The starting design is an antibody Fv directed at the putative septation protein SpoVG from the Terrabacteria group. All structures and binding effects described here are computed predictions, not measurements.

Target sequence: MNITDIKIRKLFSEGKVRAIVSIIFDGEFAVHDLKVIEGVERLFVAMPNRRSEDGRFQDIVHPISSDSRTQIESAILEKYEEAVAQADAEPHVETMNG

Starting design: VH: QVQLQESGPGLVKPSQTLSLTCSFSGFSFRNKSYAIGWIRQPSGKGLEWLAHISGSGSTSYNPSLKSRLTISKDTSKNQVSLKITSVTAADTAVYFCAHGLSFSNYFRYWGQGTLVTVSS VL: DIQMTQSTSSLSASVGDRVTITCRASQSVSFYLNWYQQKPGKAVKLLIYYASKLHSGVPSRFSGSGSGTDYTLTISSLQQEDFATYFCQQGDTLPLTFGQGTKLEIK

Modelled complex:
């Protein structure tokens, strides 16, 4: 399963949620609502999730191997950093306060 | 293109406060996703991360220096400053400022460094 | 604090050699592992970020690999300008920490 596209859907200038991201595998399968999050110590990628009836958040789509997790998360963070640099160079790119 | 330059006193006496300034160009802290950090290197030794500050004003410090550090920014002047209080000979090092994205925790561009010697 | 260990402090090689520099973390740093090049009197240069991503403008002979605790920087065909000290650095956990460096000497 190969990553064929990563799309930054929203890019935030402030707040803990830094970006909302979609990823496309093999040109055929899309996963939406991944997030780049400013954590306590570093950026990380949160998978799409939902709140269960007991109030806990459970991922609805996620990598199941450590190699897949590393590949997906590092690729998303790389794309996020490219998007931030491009927005600085092209100020008409839409950004949102979070 | 991003450029950073450190400036500092060169020589500081023990117990005084060391003040450093990082002047930068090629980006602005109006983009709150950017960050500037300070890293030091004693002669012949490894690199030690000290602190960083983001365009939003969020700060992080190395706890090993136990609140002797203060990092601040002046967005209008494109400057970031670091103060280290109560210096000793152990604070003698080359001091670098470096640029990255906030909480990415790596540094894309570095200054040339400035030597600070703590001596009587 | 996460201790970063580069087991080799000095390495000699010839132009054209494949060179591998290793870095081990005292606990997992996931993929938050970066590599830098330092030459005397020069600004430090980023080479690799997030374990394997090549920074813009860095020659393709540089590559990074690894995950968890064990990481590798590889130079596939060593060039004269690659004489330098190489540092790994973890970005997973504050304080950010660096390896002690591997000095690469070119014959």
């Amino acid at each position: 399963m190969n990553i064929t596209d990563i799309k930054i859907r929203k890019l935030f200038s402030e707040g803990k949620v830094r970006a909302i991201v979609s990823i496309i595998f093999d040109g055929e399968f899309a996963v939406h609502d991944l997030k780049v999050i400013e954590g306590v110590e570093r950026l990380f990628v949160a998978m799409p999730n939902r709140r269960s009836e007991d109030g806990r958040f459970q991922d609805i789509v996620h990598p199941i191997s450590s190699d897949s997790r590393t590949q997906i998360e590092s690729a998303i963070l790389e794309k996020y950093e490219e998007a931030v640099a491009q927005a600085d160079a092209e100020p008409h790119v839409e950004t949102m306060n979070g | 293109q991003v450029q950073l330059q450190e400036s500092g006193p060169g020589l500081v006496k023990p117990s005084q406060t060391l003040s450093l300034t990082c002047s930068f160009s090629g980006f602005s802290f109006r983009n709150k996703s950017y960050a500037i950090g300070w890293i030091r290197q004693p002669s012949g030794k490894g690199l030690e991360w000290l602190a960083h500050i983001s365009g939003s004003g969020s700060t992080s410090y190395n706890p090993s220096l136990k609140s002797r550090l203060t990092i601040s920014k002046d967005t209008s002047k494109n400057q970031v400053s670091l103060k280290i209080t109560s210096v000793t000979a152990a604070d003698t090092a080359v001091y670098f400022c470096a640029h990255g994205l906030s909480f990415s925790n790596y540094f894309r561009y570095w200054g040339q460094g400035t030597l600070v010697t703590v001596s009587s | 604090d996460i201790q970063m260990t580069q087991s080799t402090s000095s390495l000699s090689a010839s132009v054209g050699d494949r060179v591998t520099i290793t870095c081990r973390a005292s606990q997992s740093v996931s993929f938050y592992l970066n590599w830098y090049q330092q030459k005397p009197g020069k600004a430090v240069k980023l080479l690799i970020y997030y374990a394997s991503k090549l920074h813009s403008g860095v020659p393709s002979r540089f590559s990074g690999s690894g995950s968890g605790t064990d990481y590798t920087l590889t130079i596939s065909s060593l060039q004269q300008e690659d004489f330098a000290t190489y540092f790994c650095q973890q970005g997973d956990t504050l304080p950010l920490t660096f390896g002690q460096g591997t000095k690469l000497e070119i014959k």

Binder residues are labelled HC (heavy chain) or LC (light chain) and numbered sequentially along each chain; unlabelled residues belong to the target.

The Fv sits against a target helix and its neighbouring strands and loops. LC F31, LC Y50 and LC K53 line the helix from T70 to E81, while HC L101, HC Y106 and HC Y34 continue from E81 to D88. HC F103 and LC Y32 hydrogen-bond to the L43 backbone, LC D92 pairs with R42, and HC K32 rests on E14.

## Variant 1

HC S33Y replaces a CDR-H1 serine that hydrogen-bonds to target R18. The substitution is predicted to be helpful, and this variant becomes the current lead. The tyrosine lies against F12, S13, E14 and R18 and bonds to the backbone of E14 and G15, while HC S102 takes up bonds to R18. The ring probably fills space that serine leaves empty.

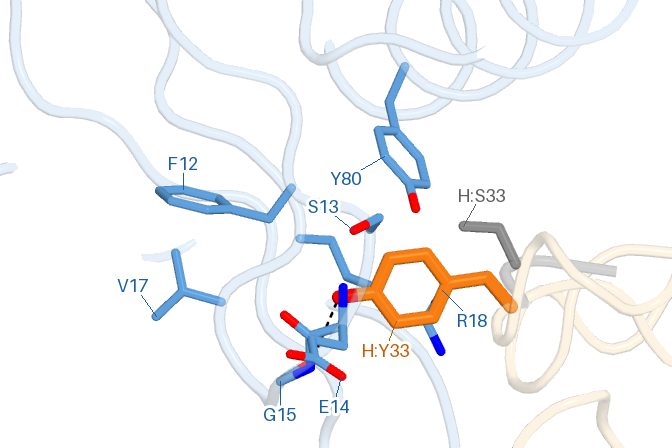
HC S33Y beside target F12 to G15 and R18, with the old side chain gray, the new one orange and target residues blue. Only one of the repeated predictions is pictured each time, with dashes for its possible hydrogen bonds; the text follows the consensus of the predictions, so the two can differ.

## Variant 2

HC Y33I removes that ring from the target loop, and HC S102T alters the CDR-H3 serine bonded to R18. The pair is inferior to the current lead by the score. Isoleucine reaches only S13, and threonine merely brushes R18 and L43. Either loss of contact could be responsible.

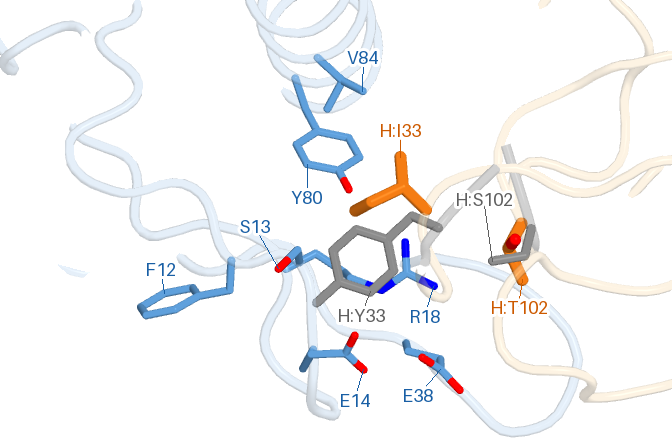
HC Y33I and HC S102T near target F12, S13, E14 and R18.

## Variant 3

LC Y32N changes a CDR-L1 tyrosine that contacts target R42 and L77 and bonds to the L43 backbone. By the model, this variant is far less likely to bind. No reliable placement emerges, so its contacts are unknown, but asparagine may be too short to span the site.

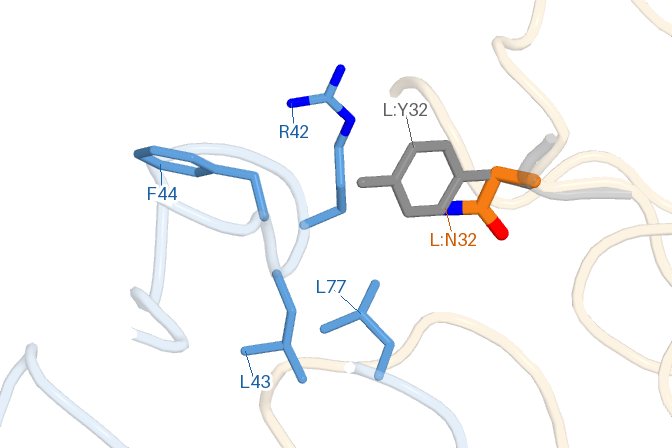
LC Y32N superimposed on the current lead's pose, with target R42, L43 and L77.

## Variant 4

HC Y33R replaces the ring on the target F12–G15 loop, and LC D92L removes the CDR-L3 salt bridge to R42. Together they are predicted to be harmful. Arginine turns to V84 and pairs with D88, while leucine lies against R42 and bonds to it through its backbone. These gains apparently do not offset the losses.

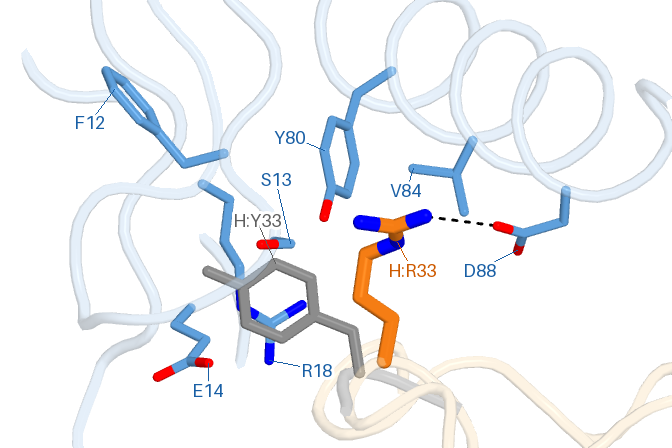
HC Y33R with target F12, E14, R18, V84 and D88.

## Variant 5

LC D92L now comes alone, again removing the charged partner of target R42. The result is inferior to the current lead by the score. Leucine still touches R42, and some CDR-H1 contacts shift. A purely nonpolar side chain seems a poorer match for this arginine.

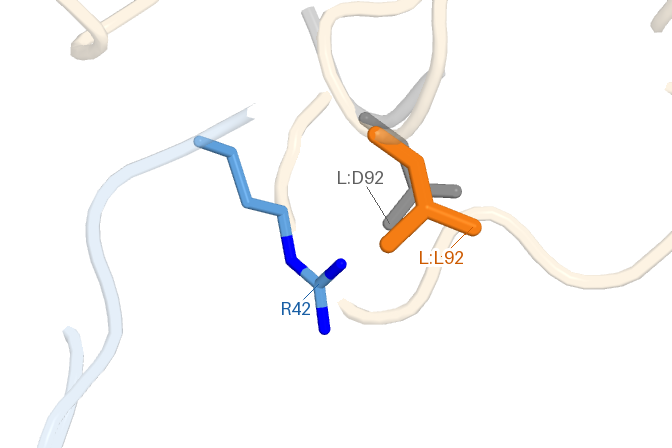
LC D92L beside target R42.

## Variant 6

LC F31P replaces a CDR-L1 ring lying across target T70, E73, S74 and L77. The substitution is predicted to be very harmful. Proline retains the other helix contacts but misses L77. Its shorter reach and constrained backbone are both plausible causes.

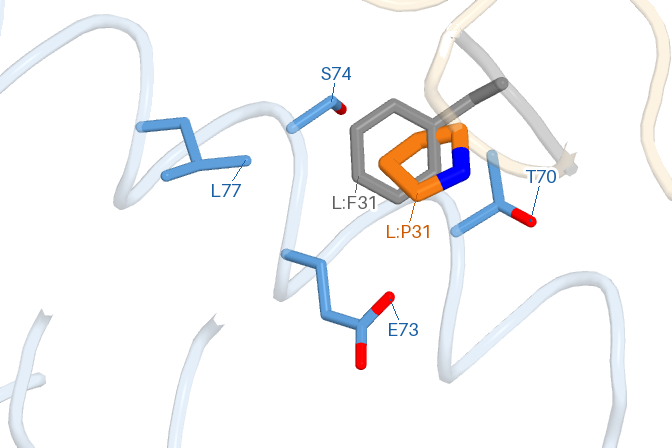
LC F31P against target T70, E73, S74 and L77.

## Variant 7

HC F103T and HC R108N both alter CDR-H3. The phenylalanine covers target E38 and V40 to L43, while the arginine forms a salt bridge with E81 and bonds to its backbone. The variant is far inferior by the score. Threonine keeps the L43 backbone bond, touches E38 and R42 and bonds to R18, whereas asparagine makes no stable contact. Losing the E81 pairing may matter, though neither substitution is isolated.

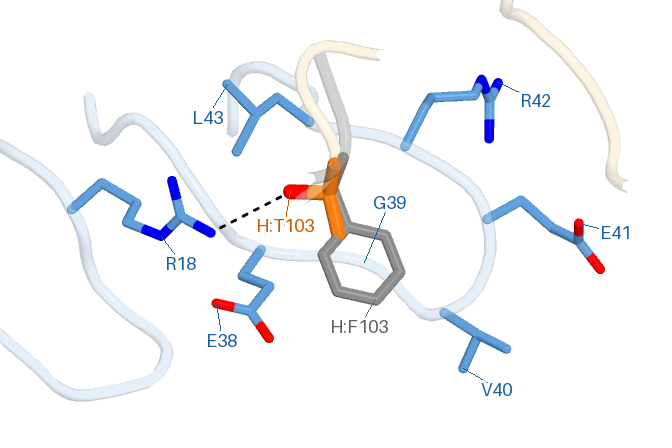
HC F103T among target R18 and E38 to L43.

## Variant 8

HC N31D changes a CDR-H1 residue that grazes target V84, and LC Y50F changes a CDR-L2 tyrosine that touches L77 and bonds to E81. Binding becomes less likely, by the model. Aspartate meets S13, and phenylalanine stays on L77 without bonding to E81. The missing hydroxyl is one possible cause, and the rearranged CDR-H1 contacts are another.

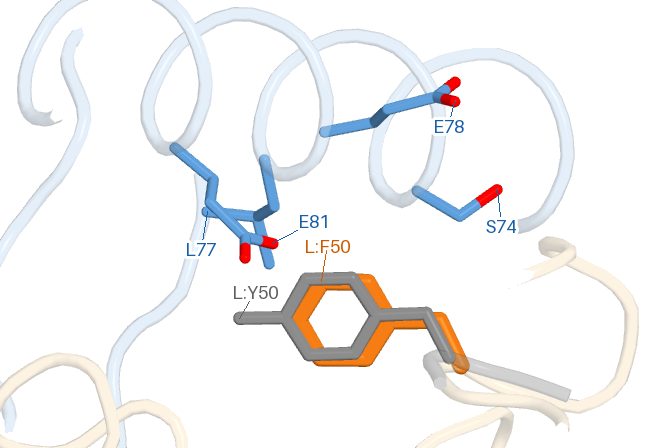
LC Y50F near target S74, L77, E78 and E81.

## Variant 9

HC N31F, HC Y34Q and LC Y32F come together. The original residues respectively graze target V84, contact V84 and D88, and bond to the L43 backbone from beside R42 and L77. The combination is predicted to be harmful. HC F31 skims D88, HC Q34 keeps only a hydrogen bond to D88, and LC F32 keeps its packing without the L43 bond. Changing either tyrosine could account for the decline.

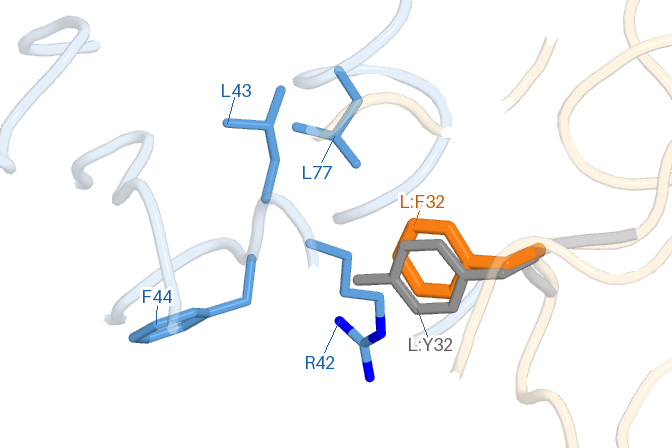
LC Y32F with target R42, L43, F44 and L77.

## Variant 10

HC R108Y puts an aromatic ring in place of the arginine paired with target E81. By the score, it is far inferior to the current lead. The model cannot place this Fv with confidence. Because the substitution stands alone, it suggests that the arginine matters, perhaps through its charge and reach.

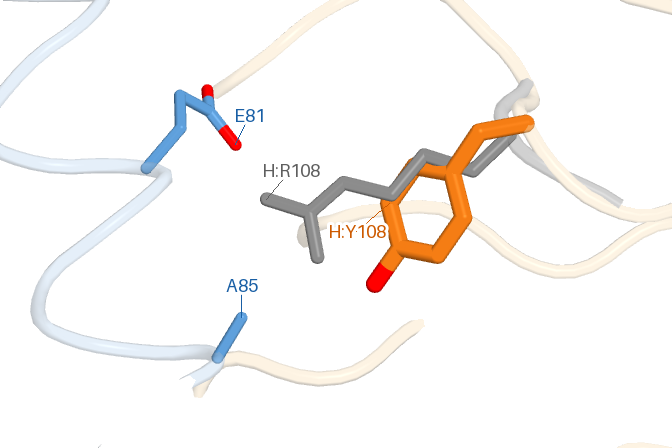
HC R108Y overlaid on the current lead's pose, near target E81 and A85.

## Variant 11

HC F27Y, HC Y33L and HC Y34R all fall in CDR-H1. HC F27 has no persistent contact, HC Y33 holds the target F12–G15 loop, and HC Y34 meets V84 and D88. The variant is less likely to bind, by the model. The new tyrosine grazes D88, leucine touches only R18, and arginine forms a salt bridge with D88. Reduced loop coverage may outweigh the new charge pair.

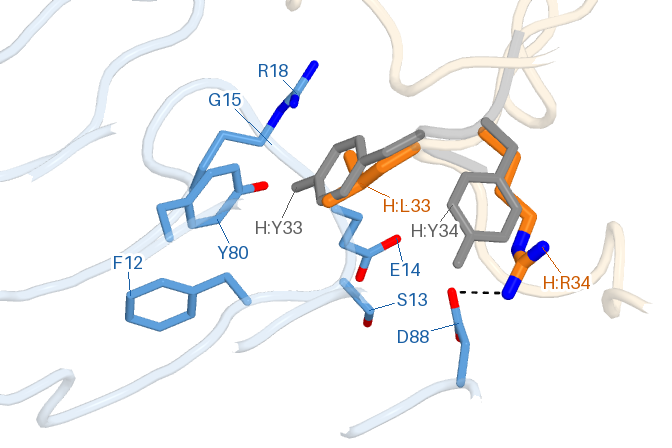
HC Y33L and HC Y34R with target F12 to G15, R18 and D88.

## Variant 12

HC Y33F removes the hydroxyl from the ring on the target loop, LC Y49E replaces a framework tyrosine resting on E78, and LC G91A enlarges a CDR-L3 glycine just touching R42. The set is predicted to be strongly harmful. Without a dependable pose, contacts cannot explain the result. Repulsion between the new glutamate and E78 is one possibility.

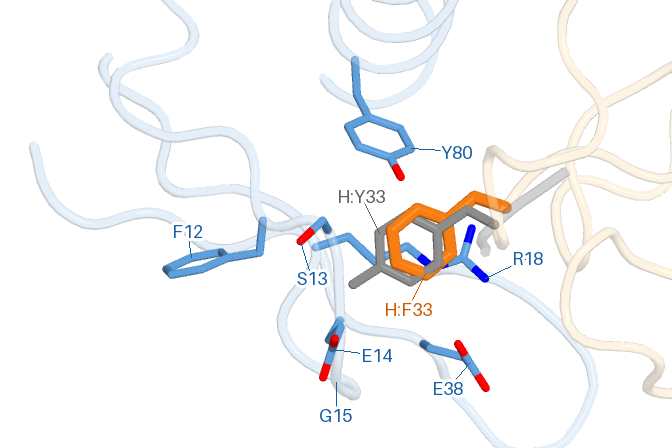
HC Y33F near target F12 to G15, R18 and Y80.

## Variant 13

HC Y33W enlarges the ring that contacts target F12 to G15 and R18. The substitution is predicted to be harmless but brings no clear gain, so the current lead keeps tyrosine. Tryptophan touches L11, S13, V84, A87 and D88 and bonds to the F12 backbone. This site appears to accommodate a large aromatic group in more than one way.

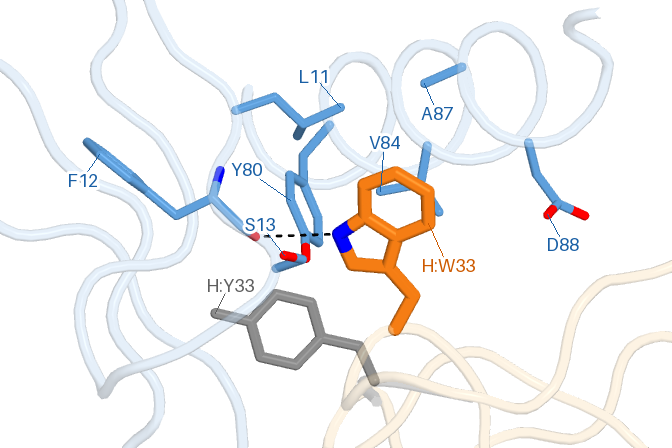
HC Y33W among target L11, F12, S13, V84, A87 and D88.

## Variant 14

HC S102D replaces the serine bonded to target R18, and HC R108K replaces the arginine paired with E81. By the model, the variant is much less likely to bind. Despite their complementary charges, aspartate scarcely reaches R18 and lysine holds no steady contact. Geometry probably matters as well as charge at one or both sites.

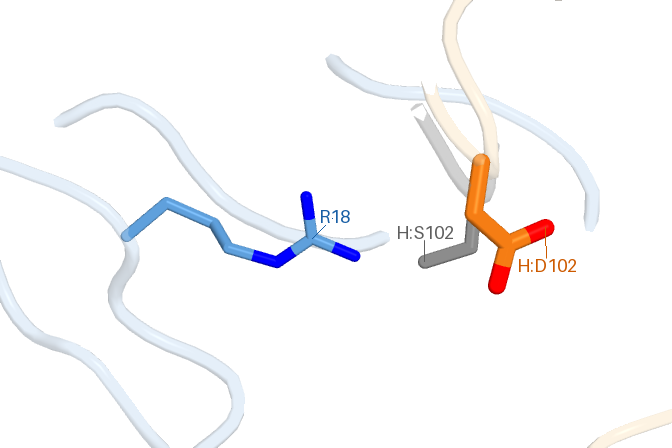
HC S102D beside target R18.

## Variant 15

LC K53V changes a CDR-L2 lysine that lies along target S74 and forms a salt bridge with E78. The variant is markedly inferior by the score. Valine makes only glancing contact with A75, suggesting that this acidic stretch of helix favors a long, positive side chain.

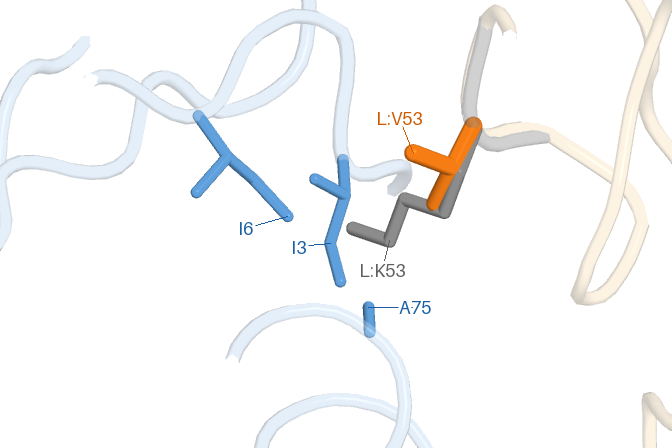
LC K53V near target I3, I6 and A75, with the earlier binder superimposed on the new pose.

## Variant 16

HC K32N removes a CDR-H1 salt bridge to target E14, HC Y106H changes a CDR-H3 ring that touches and bonds to E81, and LC D92Y removes the salt bridge to R42. The combination is superior by the score and becomes the current lead.

Asparagine nestles against S13, E14 and R18, with backbone-mediated hydrogen bonds to S13, G15 and R18, while HC Y33 shifts toward L11. Histidine preserves the E81 bond. LC Y92 lies against R42 and, unlike leucine, also bonds to it through its side chain. Close fit and hydrogen bonding may compensate for the lost charge pairs, but no single substitution can be credited.

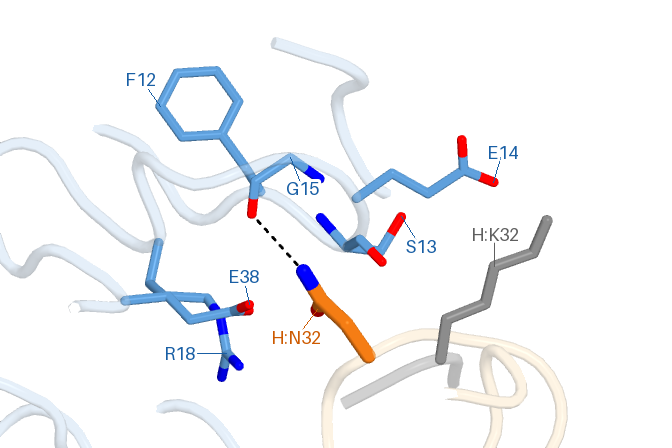
HC K32N with target F12 to G15, R18 and E38.

## Variant 17

HC L101V shortens a CDR-H3 leucine touching target Y80, E81 and V84. HC F103G removes the ring lying on E38 and E41 to L43. The pair is predicted to be helpful and is carried forward. Valine retains Y80 and E81, and glycine keeps the backbone bond to L43. The reduced contacts do not explain the gain, although smaller residues may let the loop settle with less strain.

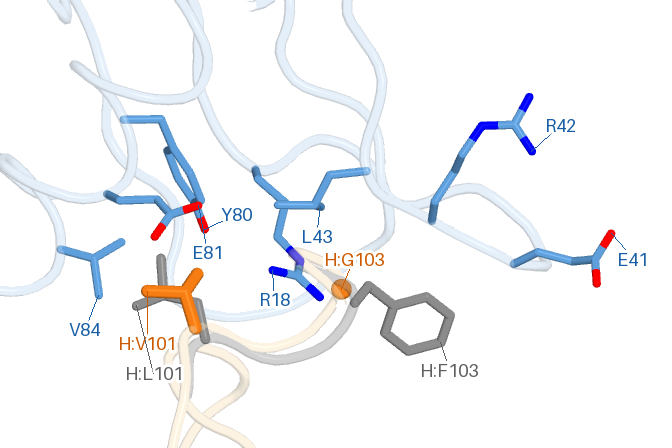
HC F103G and HC L101V near target E41 to L43, Y80, E81 and V84.

## Final design

Variant 17 is the best overall and is far superior to the starting design by the score. It carries HC K32N, HC S33Y, HC L101V, HC F103G, HC Y106H and LC D92Y, and its interface is predicted with confidence.

Final sequence: VH: QVQLQESGPGLVKPSQTLSLTCSFSGFSFRNNYYAIGWIRQPSGKGLEWLAHISGSGSTSYNPSLKSRLTISKDTSKNQVSLKITSVTAADTAVYFCAHGVSGSNHFRYWGQGTLVTVSS VL: DIQMTQSTSSLSASVGDRVTITCRASQSVSFYLNWYQQKPGKAVKLLIYYASKLHSGVPSRFSGSGSGTDYTLTISSLQQEDFATYFCQQGYTLPLTFGQGTKLEIK

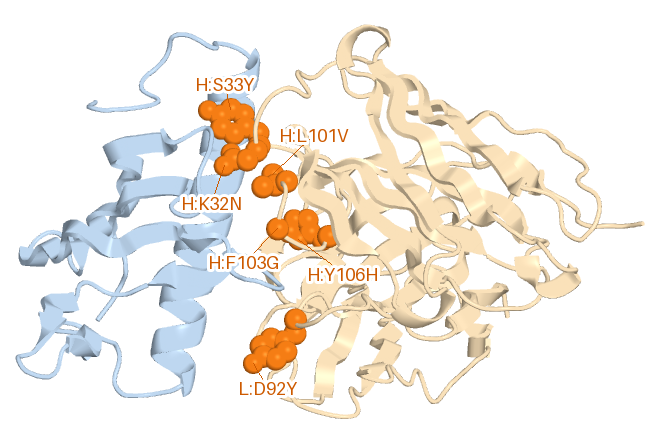
The whole final complex, with the target pale blue, the binder pale orange and side chains that differ from the start as orange spheres.

## What the predictions favor

Between the target L11–G15 segment and the helix end, the predictions favor a large aromatic at HC 33, either tyrosine or tryptophan. Along the helix they favor the rings of LC F31 and LC Y32 on L77, with LC K53 and HC R108 opposite E78 and E81. Retaining HC Y34, HC S102, LC Y49 and LC Y50 is supported only by combined substitutions.

Around target R42 and L43, hydrogen bonding appears important: LC Y32 and the HC 103 backbone engage L43, and LC 92 suits a side chain able to bond to R42. Asparagine at HC 32, histidine at HC 106, tyrosine at LC 92 and smaller residues at HC 101 and HC 103 are favored in their tested combinations.

The predictions argue against shrinking the CDR-L1 rings, removing the positive charges facing the helix, or placing leucine at LC 92. A new salt bridge does not by itself ensure a better prediction.